# Substitutions in a nanobody against UPF0235 protein DDW17_04230

The starting design was a 125-residue nanobody (VHH), docked mainly through CDR3 against the bacterial UPF0235 protein DDW17_04230. The structures below, and every gain, loss or tie in binding, were computed rather than measured.

Target sequence: MVKIALKVITNAKKREIKMEGSSLKIKLISSPGEGKANQELVNFLSSMFGVKKSEIKIIRGEKERKKLLSLPLDEEVFRRIIEKIQRLQ

Starting nanobody: QVQLQESGGGLVQAGGSLRLSCAASGRTSSIYAMGWFRQAPGKEREFVATIRWSDGSTYYTDSVKGRFTISRDNAKNTVYLQMNSLKPDDTAVYYCAASSVIGFGEEAFEFEAYWGQGTQVTVSS

Modelled complex:
């Protein structure tokens, strides 16, 4: 179980996980607005990290671009998956 | 719980150097990043530097790049800030911070952080 600070960017052309400098950015297709972007975020992270949607929690920043999430992974697994994603781009 | 103890502050002439230290104790196995912030009188606390514990990656605010160096001693759970070419504008209370949130710069400290009590750095002209 790890806590992750990340930034959500809505209205993107394509869903994407991107490491830009010191920031982990999640690009989503949904417009900003209650619920839709957050549902897409959880679905996207569930798919990309191979974890259950019900185990992904938005701890803080539910209505903000900057969010604190909880994922059912350890740090090593999380970082390996991020590295793999960045290599495939 | 994590406890942080800063040391190394003081008075120094412009152009001089100081080295700050911050020792972490308590549940230090949960720390993913440590860093330094500073607060001048009448100003908000601002980010200075951070080091990621797992791989030693560093990030600095622009005004200190090339002058300040953050480093770590994993065996002592201690982070250092080497401050060179000090300017009067660097005068502030410097706070050590530690975070259990995975983030990649100052974002690691935005939501949750442990803070030291601060150490005064005064740079005279």
């Amino acid at each position: 179980m790890v806590k992750i600070a990340l930034k959500v960017i809505t209205n993107a052309k394509k869903r994407e996980i991107k490491m830009e400098g010191s920031s982990l950015k999640i690009k989503l297709i949904s417009s900003p607005g209650e619920g839709k972007a957050n549902q897409e975020l959880v679905n996207f992270l569930s798919s990309m990290f191979g974890v259950k949607k019900s185990e992904i929690k938005i701890i803080r920043g539910e209505k903000e671009r900057k969010k604190l999430l909880s994922l059912p992974l350890d740090e090593e697994v999380f970082r390996r998956i991020i590295e793999k994603i960045q290599r495939l781009q | 719980q994590v406890q942080l103890q800063e040391s190394g502050g003081g008075l120094v002439q412009a152009g001089g150097s100081l080295r700050l230290s911050c020792a972490a104790s308590g549940r230090t196995s949960s720390i993913y990043a440590m860093g330094w912030f500073r607060q001048a009188p009448g100003k908000e606390r601002e980010f200075v530097a951070t080091i990621r514990w797992s791989d030693g990656s560093t990030y600095y605010t622009d005004s200190v790049k090339g002058r300040f160096t953050i480093s770590r001693d994993n065996a002592k759970n201690t982070v250092y800030l080497q401050m060179n070419s000090l300017k009067p504008d660097d005068t502030a209370v410097y706070y050590c911070a530690a975070s259990s949130v995975i983030g990649f710069g100052e974002e690691a400290f935005e939501f949750e952080a442990y803070w030291g009590q601060g150490t005064q750095v005064t740079v005279s002209s």

Numbering is sequential along each chain, without an antibody scheme. In CDR3, Val101, Ile102, Phe104 and Phe111 lay against the target's strands, with Ile102 also reaching a helix. Glu110 and Glu112 formed salt bridges with target Lys66 and Lys3. Tyr32 of CDR1 and Arg52 of CDR2 met the helix at target Glu75 and Arg79, respectively.

## R52Y and E106R

Binder Arg52 rested against the like-charged target Arg79, while binder Glu106 had no stable contact. With both substitutions tried, binding held about steady, per the model, and the starting design remained the current lead. Tyr52 still leaned on Arg79 and Arg106 stayed free, so removing the charge clash brought no evident benefit in this pairing.

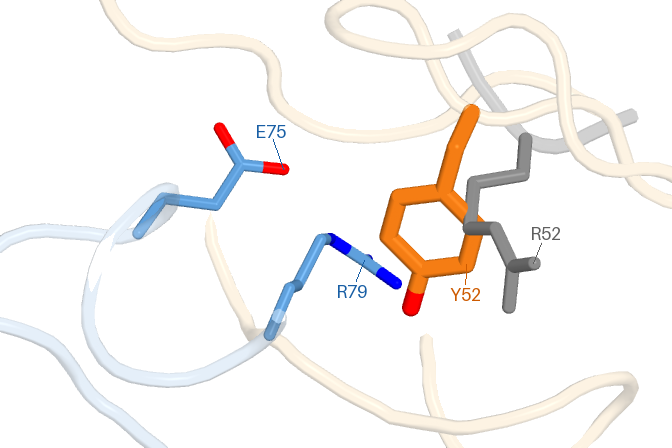
R52Y beside target Glu75 and Arg79, with the old side chain gray, the new one orange and target residues blue. Here and below, any dashes link polar atoms that lie close in one sampled model; the discussion ignores those that don't recur across predictions.

## F111Q

Binder Phe111 lay across target Ala5, Arg60, Lys66, Lys67 and Leu68, its backbone hydrogen-bonded to Arg60. Here F111Q sharply lowered predicted binding. The mutant had no reliable pose. Glutamine probably could not replace a broad ring covering nonpolar side chains and the aliphatic stems of basic ones.

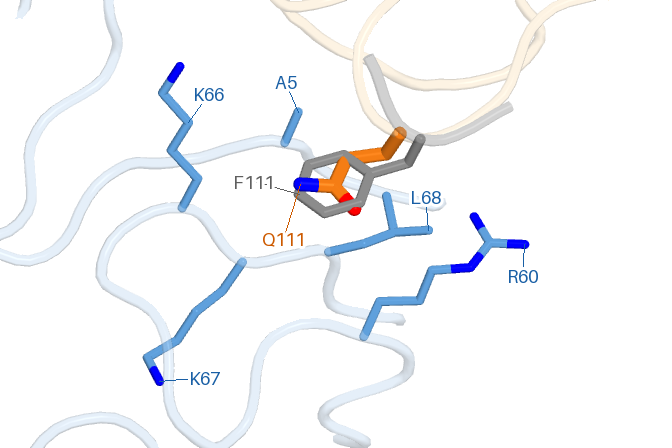
F111Q with target Ala5, Arg60, Lys66, Lys67 and Leu68.

## V101Y

Binder Val101 sat against target Lys3, Ile4, Ala5 and Leu68. When modeled, V101Y appeared to impair binding. Tyrosine kept the other contacts but lost Ile4, suggesting that compact valine fitted this strand more closely.

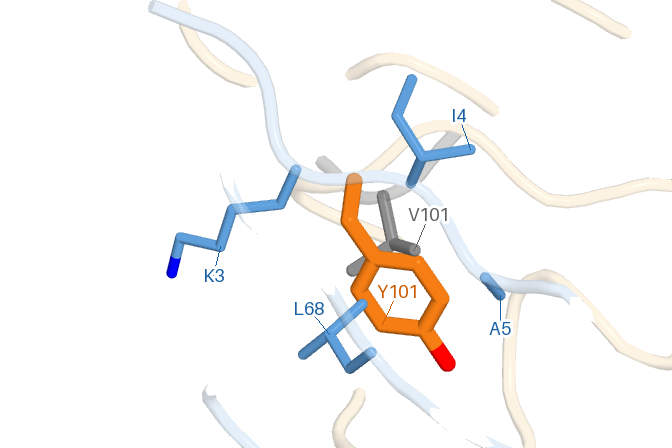
V101Y with target Lys3, Ile4, Ala5 and Leu68.

## G105I

Binder Gly105 only grazed target Ser22. With G105I installed, the nanobody was predicted to be a far inferior binder. No dependable pose emerged. The loop may need glycine's backbone freedom, or lack room for a side chain.

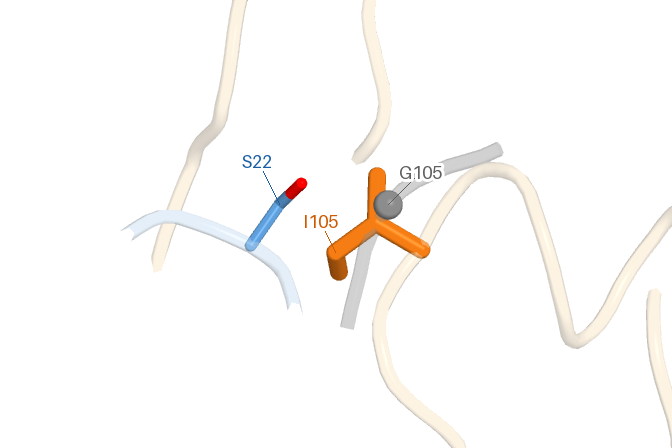
G105I near target Ser22.

## S54N

Binder Ser54 lightly brushed target Glu75 and Arg79. Next to the current lead, the S54N mutant was expected to bind about equally well, and it was not kept. Asn54 settled against Glu75 with a hydrogen bond, but binder Arg52 lost its packing on Arg79, perhaps an even trade.

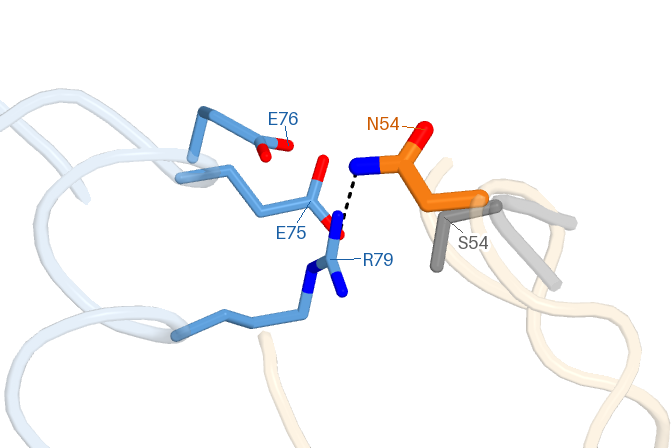
S54N with target Glu75, Glu76 and Arg79.

## F111I

This substitution revisited the binder ring covering target Ala5, Arg60 and Lys66 through Leu68. With isoleucine tried, binding dropped steeply, per the model. Again the pose was uncertain. Hydrophobicity alone seemed insufficient, pointing to phenylalanine's size and flat shape.

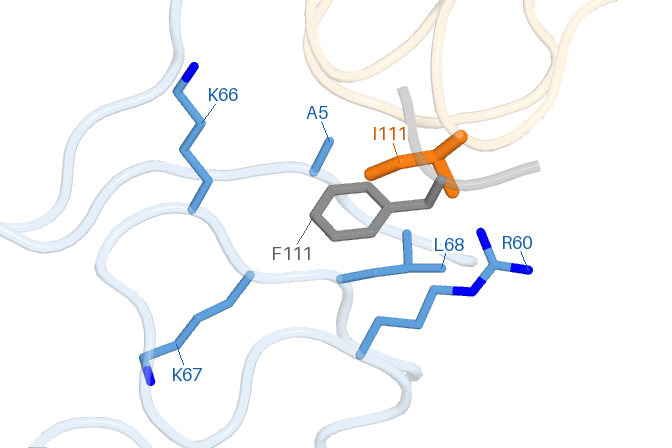
F111I with target Ala5, Arg60, Lys66, Lys67 and Leu68.

## I102Q and G105L

Binder Ile102 nestled among target Val2, Ile4, Glu75 and Phe78, pairing its backbone with Lys3 and Ala5. Binder Gly105 skimmed target Ser22. Here the pair greatly lowered computed binding. The mutant could not be placed with confidence. A polar group in a largely nonpolar site or the loss of glycine could each have been responsible.

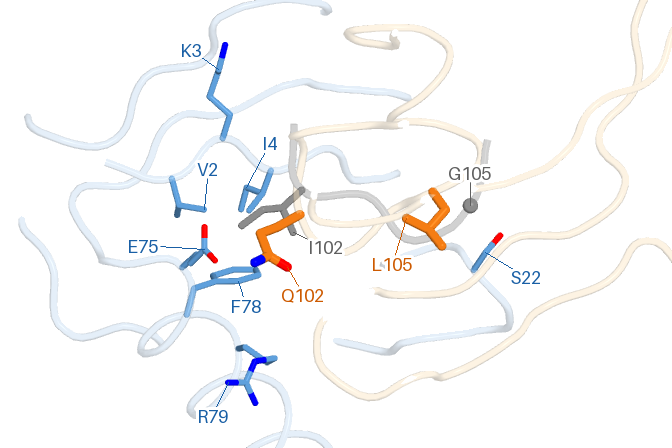
I102Q and G105L with target Val2, Lys3, Ile4, Ser22, Glu75, Phe78 and Arg79.

## R52S

Binder Arg52 still pressed against target Arg79. In the model, R52S appeared to enhance binding, and this mutant became the current lead. Ser52 hardly reached Arg79, which now hydrogen-bonded to binder Ser54. Since uncharged tyrosine had brought no gain alongside E106R, this local rearrangement may have mattered more than charge relief.

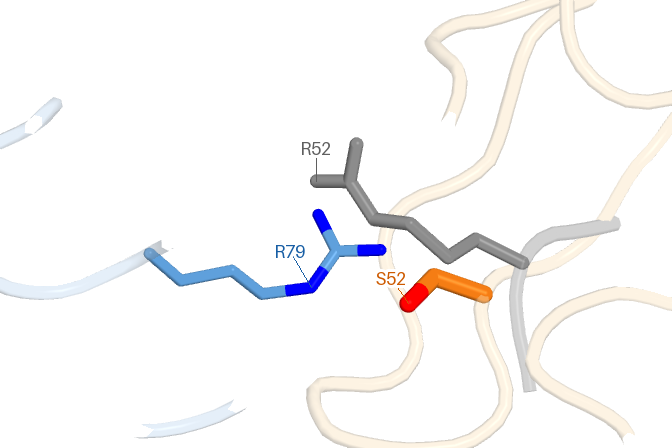
R52S beside target Arg79.

## Y32K and F111I

Binder Tyr32 leaned on target Glu75, and binder Phe111 covered the patch around target Leu68. With both substitutions installed, the mutant was predicted to be a much poorer binder. It had no trustworthy pose. F111I had already done this alone, so little could be learned about Lys32.

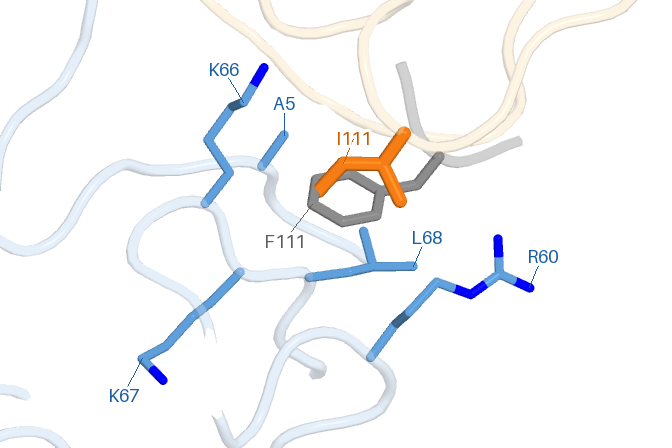
F111I with target Ala5, Arg60, Lys66, Lys67 and Leu68.

## S54R and Y59N

Binder Ser54 hydrogen-bonded to target Glu75 and Arg79, and binder Tyr59 rested on target Ser22. Next to the current lead, the double mutant was expected to bind worse. Arg54 lay against Glu75 and Glu76, forming a salt bridge with the latter, while Asn59 still touched Ser22. Serine's hydrogen bonds were gone, as was binder Glu107's packing on target Ser23. These losses may have outweighed the salt bridge, though neither substitution was isolated.

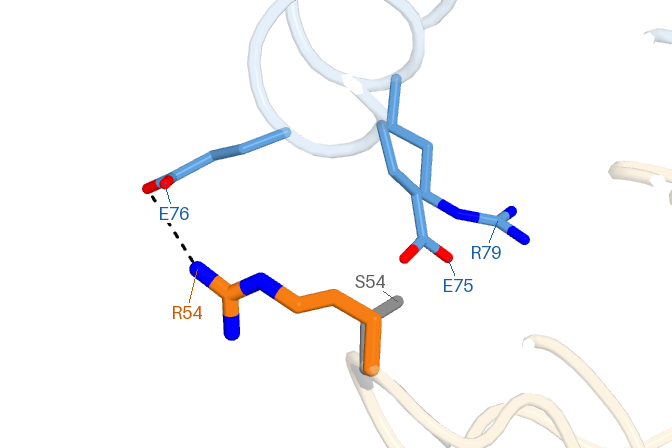
S54R with target Glu75, Glu76 and Arg79.

## E107D

In the current lead, binder Glu107 lay against target Lys7 and Ser23, with a salt bridge to the first and a hydrogen bond to the second. With E107D tried, binding rose, per the model, and the mutant became the current lead. Aspartate kept both polar bonds without the packing. A shorter chain might cost less to hold still, but the contacts did not clearly explain the gain.

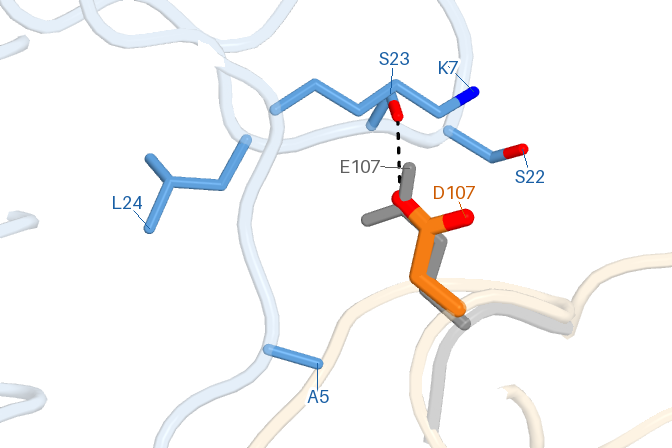
E107D with target Ala5, Lys7, Ser22, Ser23 and Leu24.

## A108P

Binder Ala108 had no lasting target contact. Here A108P lowered predicted binding by a wide margin. Proline made no stable contact either, but the pose shifted. Binder Phe104 and Gly105 gained backbone hydrogen bonds to target Ser22, and binder Tyr32 met target Arg79. Meanwhile binder Ser54, Tyr59 and Ile102 lost their contacts with target Arg79, Ser22 and Glu75, respectively. Proline's constrained backbone probably reshaped CDR3.

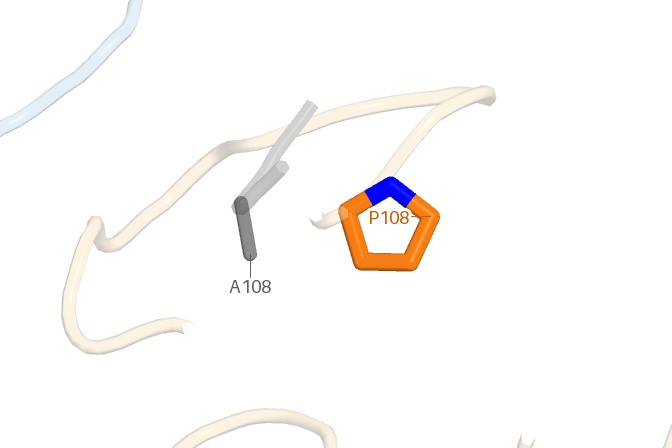
A108P, with no target residue close enough to draw.

## S54E

Binder Ser54 hydrogen-bonded to target Arg79. As modeled, S54E appeared to impair binding. Glu54 lost that bond and lay against target Glu75, with Glu76 also close, where repulsion between the acids was a likely cost.

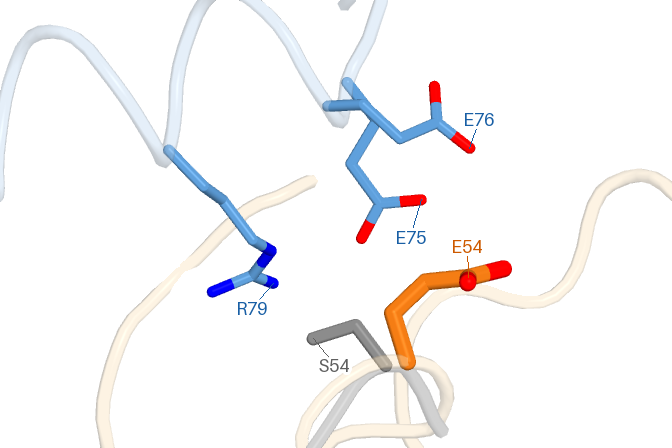
S54E with target Glu75, Glu76 and Arg79.

## D107Q

Binder Asp107 held a salt bridge to target Lys7 and a hydrogen bond to Ser23. With D107Q installed, the mutant was predicted to be a roughly equivalent binder, and aspartate stayed. Gln107 packed against Ser23 and hydrogen-bonded to it and to the target's Leu24 backbone, while binder Phe104 gained target Phe78. These contacts may have offset the lost salt bridge.

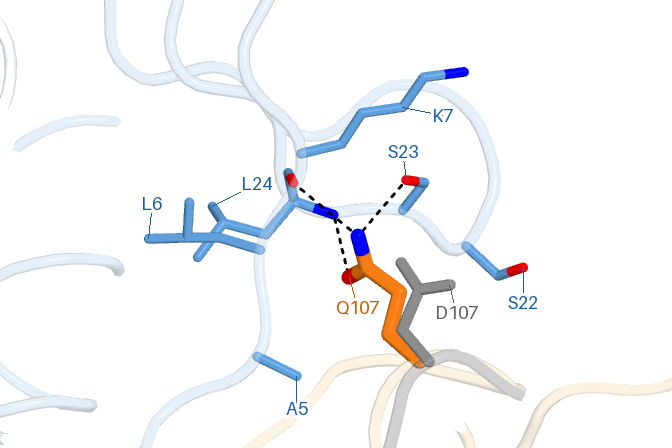
D107Q with target Ala5, Leu6, Lys7, Ser22, Ser23 and Leu24.

## S52R and S57T

Binder Ser52 scarcely touched target Arg79, and binder Ser57 had no stable contact. Next to the current lead, the double mutant was expected to bind better, and it took over. The restored Arg52 again lay against Arg79 despite their like charges, and Thr57 stayed free. Binder Gly103 gained a backbone hydrogen bond to Arg79, Phe104 reached target Phe78, and Asp107 met target Ala5 while giving up its bonds to Lys7 and Ser23. Binder Ser54 also lost its bond to Arg79.

CDR3 may have seated better, but neither substitution could be credited alone. The earlier advantage of Ser52 apparently depended on context.

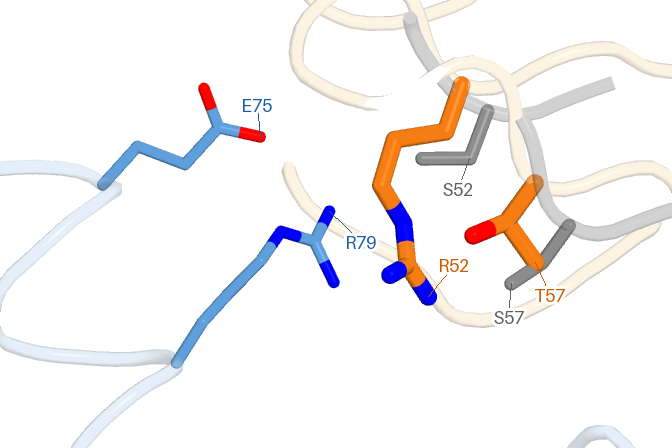
S52R and S57T with target Glu75 and Arg79.

## V101L

Binder Val101 still contacted target Lys3, Ile4, Ala5 and Leu68. With V101L tried, binding fell drastically, per the model. No reliable pose remained. As with tyrosine, the site seemed to prefer small, β-branched valine, although the contacts did not reveal why leucine was so disruptive.

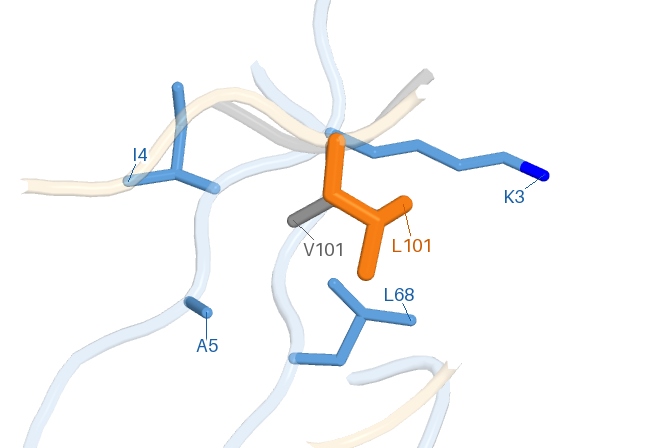
V101L with target Lys3, Ile4, Ala5 and Leu68.

## The final design and the target's preferences

The best design differed from the start only by S57T and E107D, since position 52 had returned to arginine. It was predicted to bind far better than the start, with a confidently modeled interface.

Final nanobody: QVQLQESGGGLVQAGGSLRLSCAASGRTSSIYAMGWFRQAPGKEREFVATIRWSDGTTYYTDSVKGRFTISRDNAKNTVYLQMNSLKPDDTAVYYCAASSVIGFGEDAFEFEAYWGQGTQVTVSS

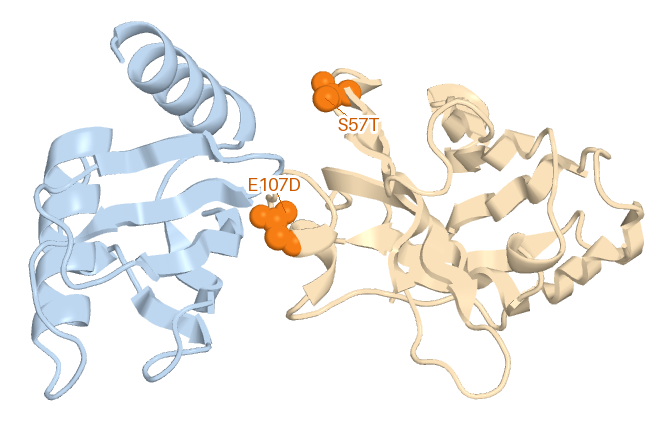
The final complex, with the target pale blue, the binder pale orange and side chains that differ from the start as orange spheres.

The predictions favored a hydrophobic CDR3 of closely matched shape: compact Val101 on the target's Lys3 to Ala5 strand, Ile102 between that strand and target Phe78, and aromatic Phe111 over target Ala5, Leu68 and their basic neighbors. Binder Phe104, against target Met19, Leu24 and Phe78, and the acids Glu110 and Glu112, paired with target Lys66 and Lys3, completed the interface but were never varied.

At the binder's periphery, the predictions favored a small, neutral polar residue at 54 and aspartate or glutamine at 107. They also favored Thr57 together with Arg52, although position 52 tolerated several side chains. They argued against enlarging Val101, replacing the Phe111 ring, or placing an acid at 54 beside target Glu75 and Glu76. They also disfavored bulk at Gly105 and proline at 108, positions that touched the target little but probably set the shape of the loop.